The target was a bacterial protein containing an RNA-binding S4 domain, and the sequence used may be just one domain of it. The site spanned helices, loops and a short stretch of strand, mixing hydrophobic side chains with charged ones. The binder was an antibody Fv, numbered sequentially along each chain. All structures here were modeled, and all binding outcomes were predicted from them rather than measured.

Target sequence: MQFKLDGEEFITLQSLLKVAGLSDTGGGAKVAITGGEVKVDGEVELRRGKKIRAGQKVSFAGEEIEVLA

Starting heavy and light chains: VH: EVQLVESGAEVKKPGSSVKVSCKASGGSFRFSVFSWVRQAPGQGLEWMGGIAPLFGEINYAQKFQGRVTITADRSTSTVYMELSGLRSEDTAVYYCARSSLNIEDNDKILWGRGTLVTVSS VL: QSVLTQPPSASGTPGQRVTISCSGSSSNMGAYDVYWYQQLPGTAPKLLIYRGDKRPSGVPDRFSGSKSGTSASLAISGLRSEDEADYYCATADYLRADEVFGGGTKLTVL

Backbone model:
Amino acid sequence: MQFKLDGEEFITLQSLLKVAGLSDTGGGAKVAITGGEVKVDGEVELRRGKKIRAGQKVSFAGEEIEVLA
Amino acid sequence: EVQLVESGAEVKKPGSSVKVSCKASGGSFRFSVFSWVRQAPGQGLEWMGGIAPLFGEINYAQKFQGRVTITADRSTSTVYMELSGLRSEDTAVYYCARSSLNIEDNDKILWGRGTLVTVSS
Amino acid sequence: QSVLTQPPSASGTPGQRVTISCSGSSSNMGAYDVYWYQQLPGTAPKLLIYRGDKRPSGVPDRFSGSKSGTSASLAISGLRSEDEADYYCATADYLRADEVFGGGTKLTVL
């Protein structure tokens, strides 16, 4: 699936999971990220505030989000 | 930088409605979370509701459910709060506040100056 | 009745250290970030502390925050007369757009 930044510089990882429908709440996204269940560009990311920019890919729960400009 | 400009003070009669606007300039409107918070004279802060445009989410405090309507106009970067069925206890300063969905940007939560709404007969 | 409990008042003399407590529950402060706002008389609230212990640019380092479990504390060292204000704790869920405020603490500088 894809998320367009549409003129924004970045989206934080926690918010990306919510807007992509992979977490219903910020609390659920926080637990998934801090629990090591989320990867950014193939590597585990533990920081819920990680800035995700165009060209990056985020994977969680068998889904992948490609972030576009 | 983000600025919030609210509409001017209003005097209303019981039973009427008021619509307060909050124009945001600077920052990302799309990634903003806007809240409406009121403060009656000599009282604490009371959250009324909020809107997160990116998620299409509008949430209302239970106390105001059915009387408050919050809307956003992305083209003018303006958020509105309308409160109906006004009573004298609705006399308060009504603030808009803006935070960010991007949690690294919440060092910049800002409040408008507030709009005094006076309800009297 | 506010969901977050604060003492209704606090006082100190210039130069002293004052602390203001904020008590919540596992479902709010235990799960979400804590914010502190300063409201000077006749003005809108202003962000003082975000995410429990962080200061925005322009807030003096004599203001500090801490959080442990379901409790949070705001400390003001080197108290000054201009610190006389109301102080509110809040739990913000920026993804749900819900905010819960403490009842506020009126700080008097004697």

Each step was compared with the template, the best design up to that point.

The first step changed light leucine 95 to arginine, and predicted binding stayed about level. Leucine had rested against target Lys18 and Gly26, with a backbone hydrogen bond to Lys18. Arginine held no lasting contact, but heavy Glu104 settled against target Thr12, perhaps compensating.

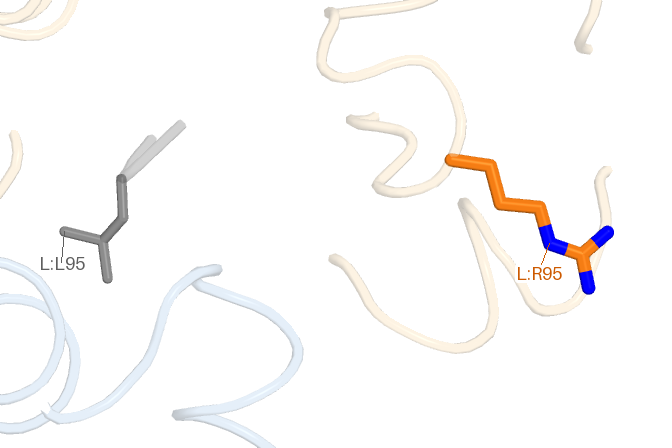
Light leucine 95 to arginine, with the old binder laid onto the new pose and no target residue near enough to draw; close-ups show old side chains gray, new ones orange and target residues blue. The close-ups each come from a single predicted structure, whose polar contacts are dashed; some don't hold up in repeat predictions, and the text doesn't count them.

Swapping light aspartate 33 to leucine, leucine 95 to isoleucine and arginine 96 to glycine left the ranking much the same. Position 33 lost its salt bridge to target Arg48, Ile95 kept only the packing on target Lys18, and position 96 remained unengaged. Losses and benefits may have canceled.

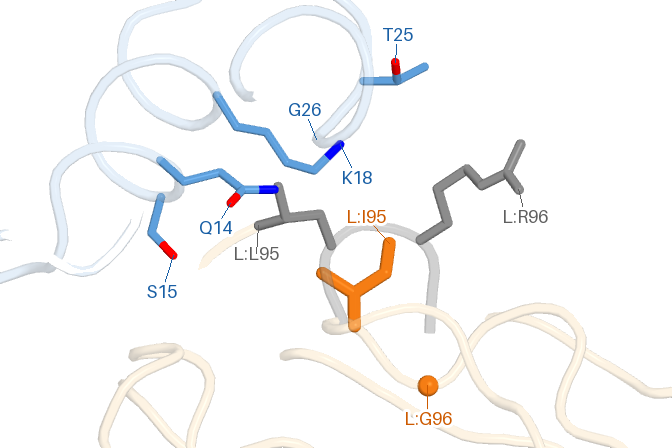
Light leucine 95 to isoleucine and arginine 96 to glycine, with target Gln14, Ser15, Lys18, Thr25 and Gly26.

Light leucine 95 to threonine also made little difference to the prediction. The smaller, polar residue let go of target Lys18 and Gly26, while heavy Glu104 again met target Thr12. Leucine's contacts seemed dispensable in this template.

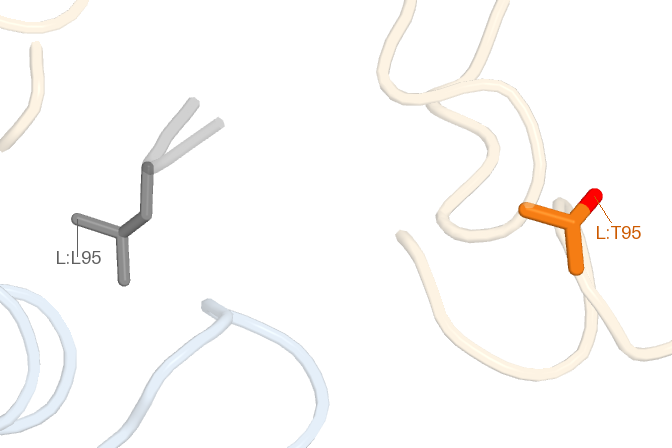
Light leucine 95 to threonine, with the old binder laid onto the new pose and no target residue in range.

The next step combined heavy leucine 54 to tyrosine, asparagine 102 to isoleucine and aspartate 105 to glutamate, and it ranked worse. No reliable pose emerged. Leu54 had packed on target Val19, and Asp105 had grazed Phe10. Asn102 had lain along target Phe10, Ile11 and Thr12, hydrogen bonding to the backbone as an isoleucine side chain cannot, though any of the swaps could have been responsible.

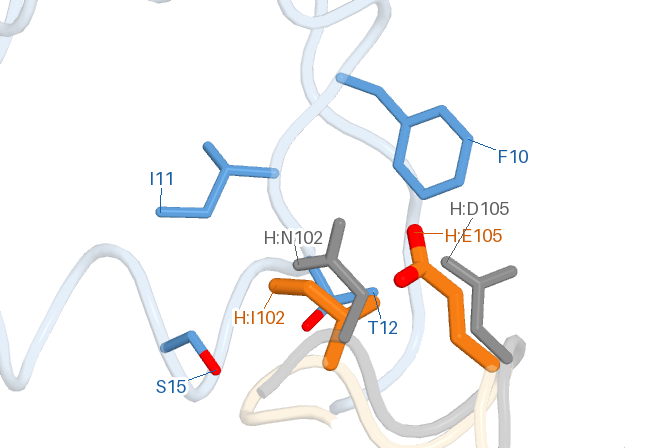
Heavy asparagine 102 to isoleucine and aspartate 105 to glutamate, laid onto the earlier pose, with target Phe10, Ile11, Thr12 and Ser15.

Heavy leucine 101 to tryptophan, heavy isoleucine 103 to valine and light arginine 51 to histidine together came out behind in the prediction. The binder's placement became uncertain. Leu101 had made a backbone hydrogen bond to target Ser15, and Ile103 had covered Arg48 and Gly49. Added bulk or lost packing may have outweighed any relief from removing light Arg51's positive charge beside target Arg48.

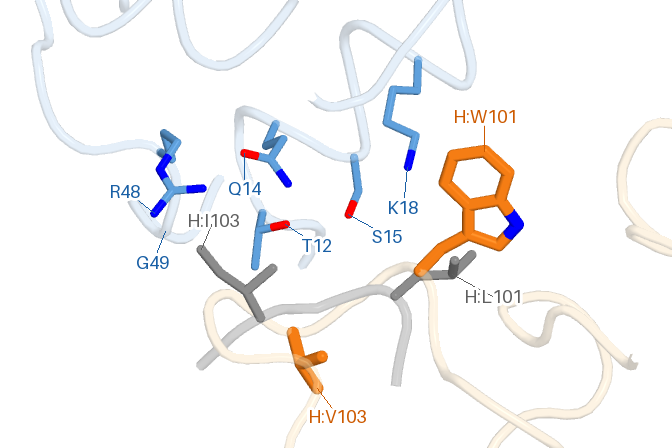
Heavy leucine 101 to tryptophan and isoleucine 103 to valine, with target Thr12, Gln14, Ser15, Lys18, Arg48 and Gly49.

With heavy asparagine 102 to phenylalanine alone, computed binding went down. The model found no convincing arrangement. A bulky ring probably fitted poorly where a small polar group had bonded to the backbone of target Phe10 and Thr12.

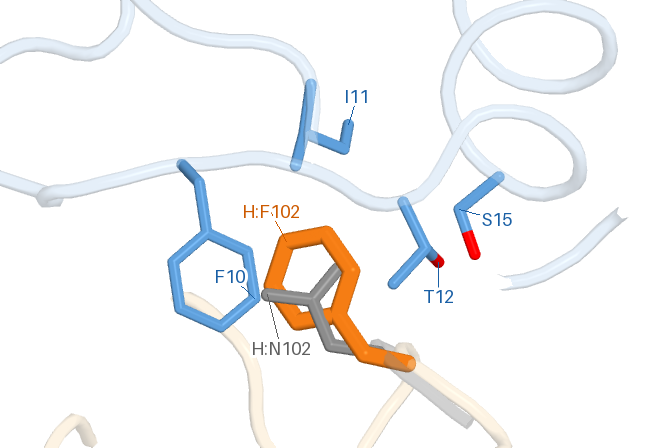
Heavy asparagine 102 to phenylalanine, laid onto the earlier pose, with target Phe10, Ile11, Thr12 and Ser15.

Light alanine 31 to threonine ranked about even. A glancing touch on target Lys30 became a backbone hydrogen bond, which apparently added little.

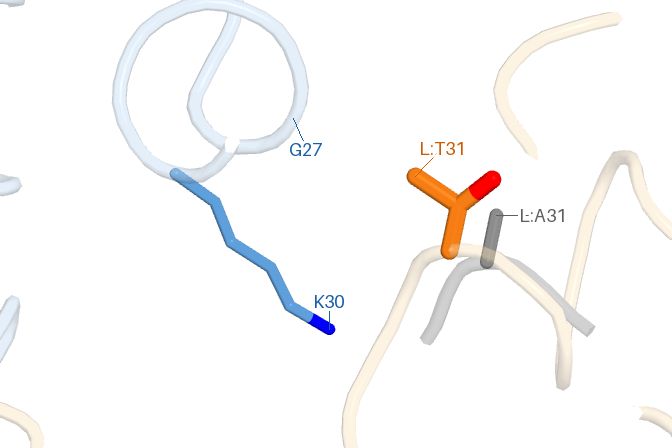
Light alanine 31 to threonine, with target Gly27 and Lys30.

Light arginine 96 to glutamate came out ahead in the prediction and became the template. Arginine had found no stable partner. Glutamate formed a salt bridge with target Lys18, packed on Thr25 and hydrogen bonded to the backbone of Gly26, so a negative charge appeared to suit this spot. Heavy Ile103 and Glu104 also gained contact with target Thr12.

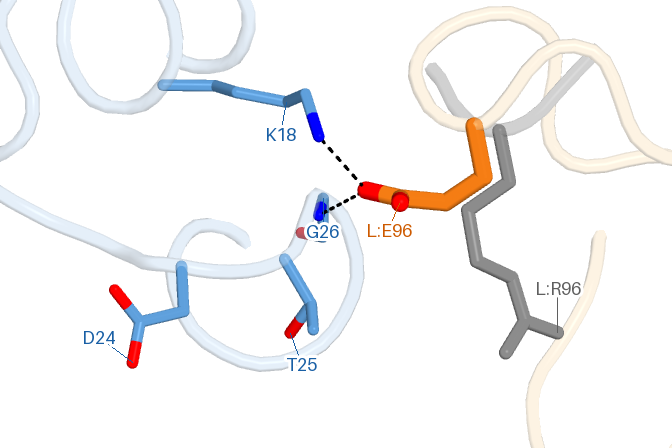
Light arginine 96 to glutamate, with target Lys18, Asp24, Thr25 and Gly26.

A step joining heavy phenylalanine 31 to tyrosine, leucine 101 to tyrosine and isoleucine 103 to glutamine ranked far worse. It yielded no trustworthy pose. Phe31 had packed on target Phe3, Glu8 and Ile11, Leu101 had bonded to Ser15, and Ile103 had lain over Arg48 and Gly49. Each swap made a hydrophobic position more polar, a plausible shared cost.

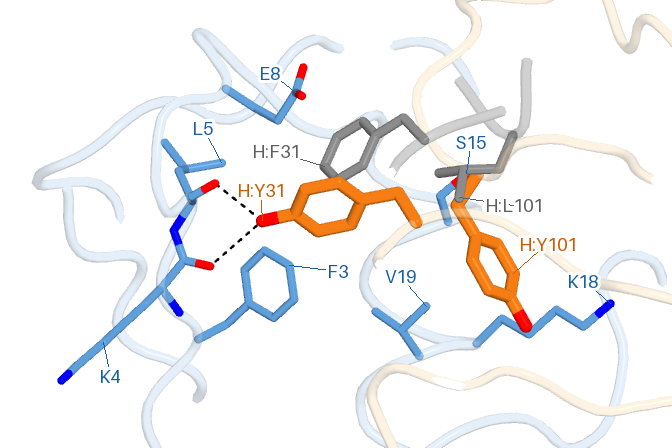
Heavy phenylalanine 31 and leucine 101, each to tyrosine, with target Phe3, Lys4, Leu5, Glu8, Ser15, Lys18 and Val19.

Computed binding fell sharply with heavy serine 28 to aspartate, heavy phenylalanine 31 to leucine and light leucine 95 to proline. The complex could not be modeled with confidence. The swaps put at risk Ser28's hydrogen bond to target Glu8, Phe31's aromatic packing and Leu95's fit, which now included target Gln14 and Ser15. Their separate effects were unclear.

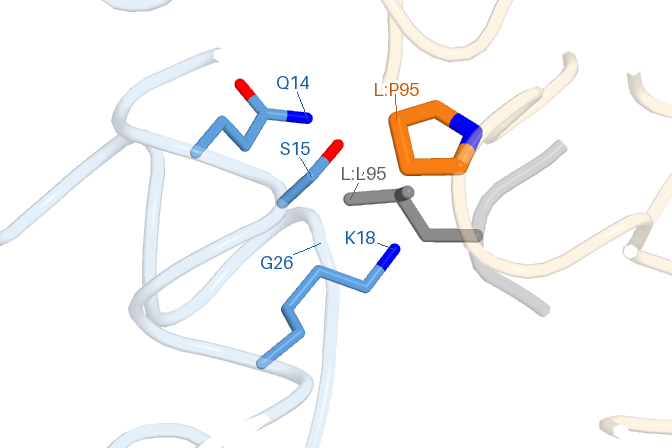
Light leucine 95 to proline, with target Gln14, Ser15, Lys18 and Gly26.

Heavy leucine 101 to methionine, heavy asparagine 102 to tyrosine and light aspartate 33 to lysine made a much poorer predicted binder. Its pose was unresolved. Beside Leu101's bond to target Ser15, position 102 again received a ring in place of a backbone-binding amide, while Lys33 turned an attraction to target Arg48 into a possible repulsion.

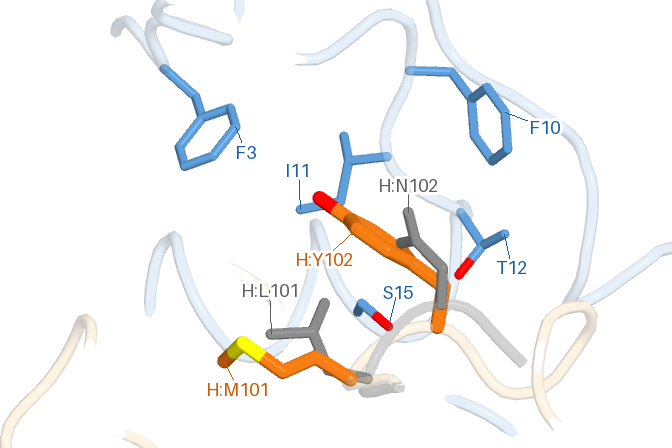
Heavy asparagine 102 to tyrosine and leucine 101 to methionine, laid onto the earlier pose, with target Phe3, Phe10, Ile11, Thr12 and Ser15.

Taken alone, heavy serine 28 to aspartate ranked far worse. No dependable pose remained. Serine had hydrogen bonded to target Glu8, whereas aspartate would probably repel that carboxylate. This swap could by itself have accounted for the earlier combination that contained it.

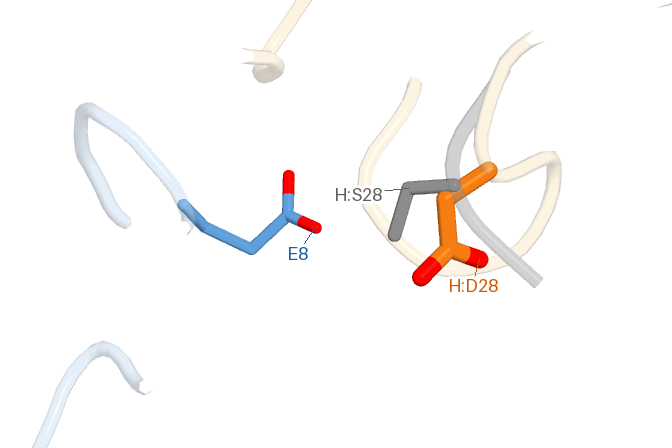
Heavy serine 28 to aspartate, with target Glu8.

After heavy asparagine 106 to proline, the prediction hardly moved. Neither residue engaged the target steadily. Heavy Leu54 gained packing on target Phe3, while heavy Leu101 and Asn102 lost some of their hold on Ser15, Ile11 and Thr12, apparently an even trade.

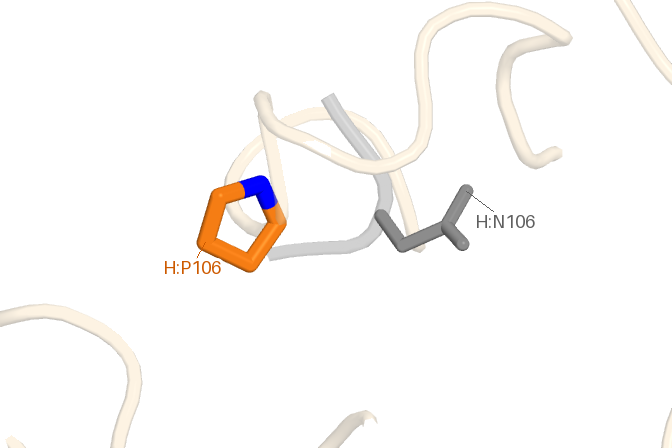
Heavy asparagine 106 to proline, with the old binder laid onto the new pose and no target residue nearby.

Heavy phenylalanine 31 to glycine came out far behind in the prediction. The model could no longer seat the binder securely. Removing the ring that covered target Phe3, Glu8 and Ile11 likely took away a hydrophobic anchor, and glycine may also have loosened the loop.

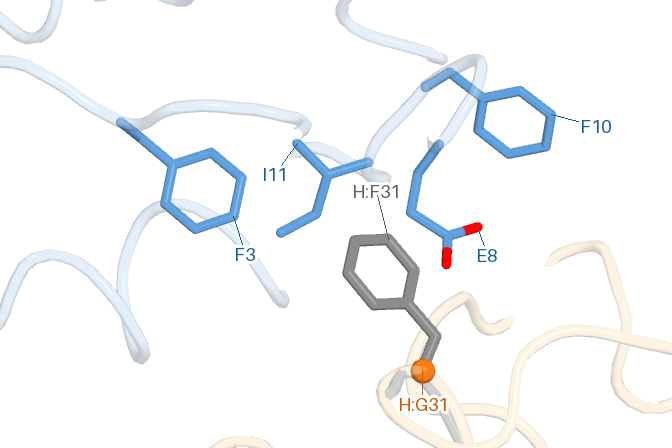
Heavy phenylalanine 31 to glycine, laid onto the earlier pose, with target Phe3, Glu8, Phe10 and Ile11.

Light leucine 95 to isoleucine, this time alone, ranked better and was carried forward. Both isomers packed on target Gln14, Ser15, Lys18 and Gly26 and made the backbone hydrogen bond to Lys18, so the contacts did not explain the gain. Its earlier, neutral showing had come with other swaps and without light Glu96.

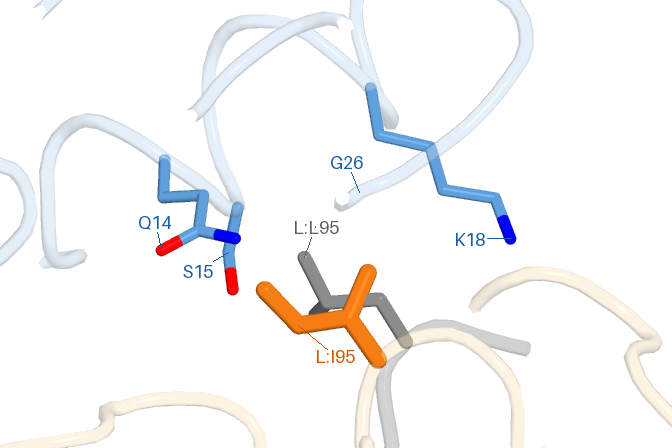
Light leucine 95 to isoleucine, with target Gln14, Ser15, Lys18 and Gly26.

With heavy asparagine 102 to aspartate, light alanine 31 to glycine and light aspartate 98 to arginine, computed binding went up, and all three entered the template. Asp102 gave up asparagine's hydrogen bonds but still packed on target Phe10 and Thr12, and both it and heavy Glu104 formed salt bridges with Lys51. Heavy Leu54 reached target Phe3, while heavy residues 101, 103 and 104 lost contacts with Ser15 or Thr12. Light position 31 still only brushed target Lys30, and 98 stayed unengaged. Charge pairing was a plausible cause, but no swap was tested alone.

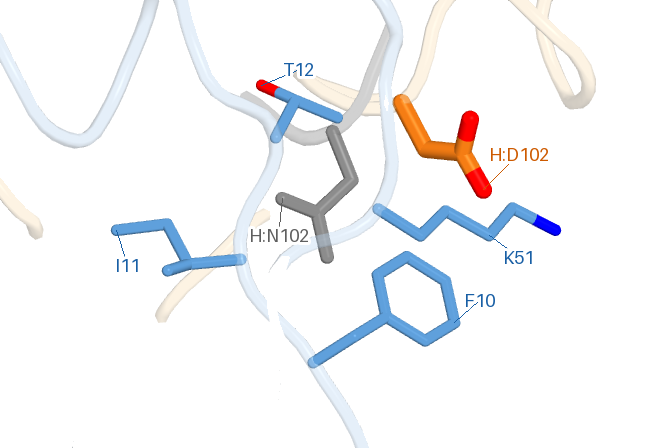
Heavy asparagine 102 to aspartate, with target Phe10, Ile11, Thr12 and Lys51.

Heavy glutamate 57 to asparagine, leucine 101 to methionine and aspartate 102 to glutamate together ranked far worse. No credible pose was found. The step removed the charge that paired Glu57 with target Lys18, lengthened the acid facing Lys51 and replaced a leucine that only skimmed Thr12 and Ser15. Either salt bridge may have mattered.

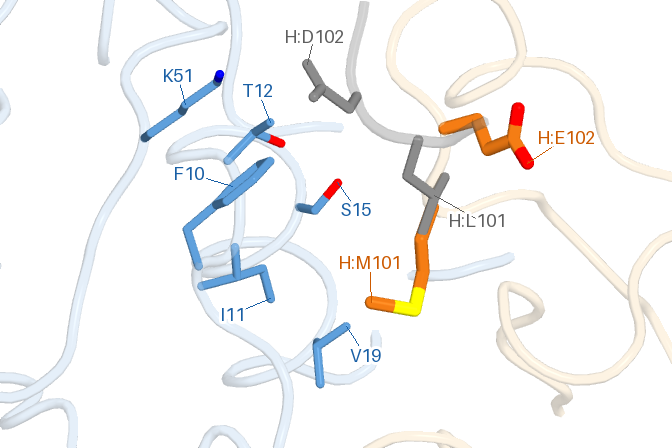
Heavy leucine 101 to methionine and aspartate 102 to glutamate, with target Phe10, Ile11, Thr12, Ser15, Val19 and Lys51.

Light aspartate 93 to proline gave a better predicted binder and was kept. Neither residue held the target, but neighboring light Tyr94 now packed on target Gly26 and Lys30 and hydrogen bonded to Lys30. Proline may have shaped the loop to present that tyrosine.

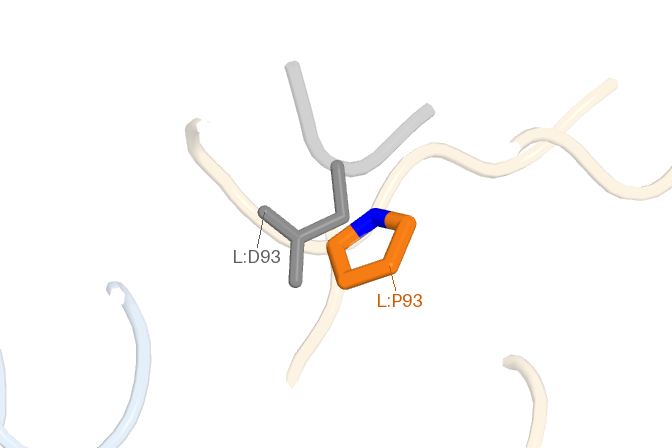
Light aspartate 93 to proline, with no target residue close enough to draw.

This design was the best overall, ranking far better than the start with a confidently predicted interface. It carried heavy Asp102 and light Gly31, Pro93, Ile95, Glu96 and Arg98. In its model, Glu96 kept the hydrogen bond to target Gly26 but not the salt bridge to Lys18.

Final sequences: VH: EVQLVESGAEVKKPGSSVKVSCKASGGSFRFSVFSWVRQAPGQGLEWMGGIAPLFGEINYAQKFQGRVTITADRSTSTVYMELSGLRSEDTAVYYCARSSLDIEDNDKILWGRGTLVTVSS VL: QSVLTQPPSASGTPGQRVTISCSGSSSNMGGYDVYWYQQLPGTAPKLLIYRGDKRPSGVPDRFSGSKSGTSASLAISGLRSEDEADYYCATAPYIEAREVFGGGTKLTVL

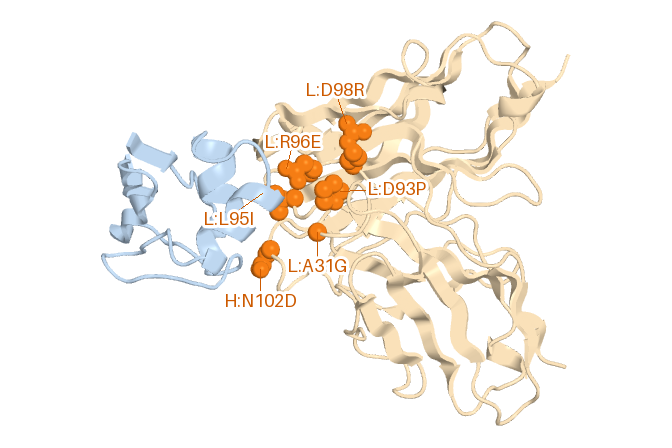
The final complex, with the target pale blue, the binder pale orange and side chains that differ from the start as orange spheres.

The predictions favored a binder that covered the target's hydrophobic patches and met its basic residues with acids. In the heavy chain, this meant Phe31 over target Glu8 and Ile11, a neutral hydrogen-bond donor at 28 for Glu8, and a small polar or acidic residue at 102. The best model also had Leu54 and Phe55 on target Val19, Ile103 on Arg48 and Gly49, Glu57 paired with Lys18, and Asp102 and Glu104 paired with Lys51. In the light chain, the predictions favored Ile95 against target Lys18 and Glu96 by Gly26, with Pro93 apparently setting Tyr94 against Lys30, while Asp33 paired with Arg48. They argued most clearly against an acid at heavy 28, stripping the side chain from heavy 31, and a bulky ring at heavy 102.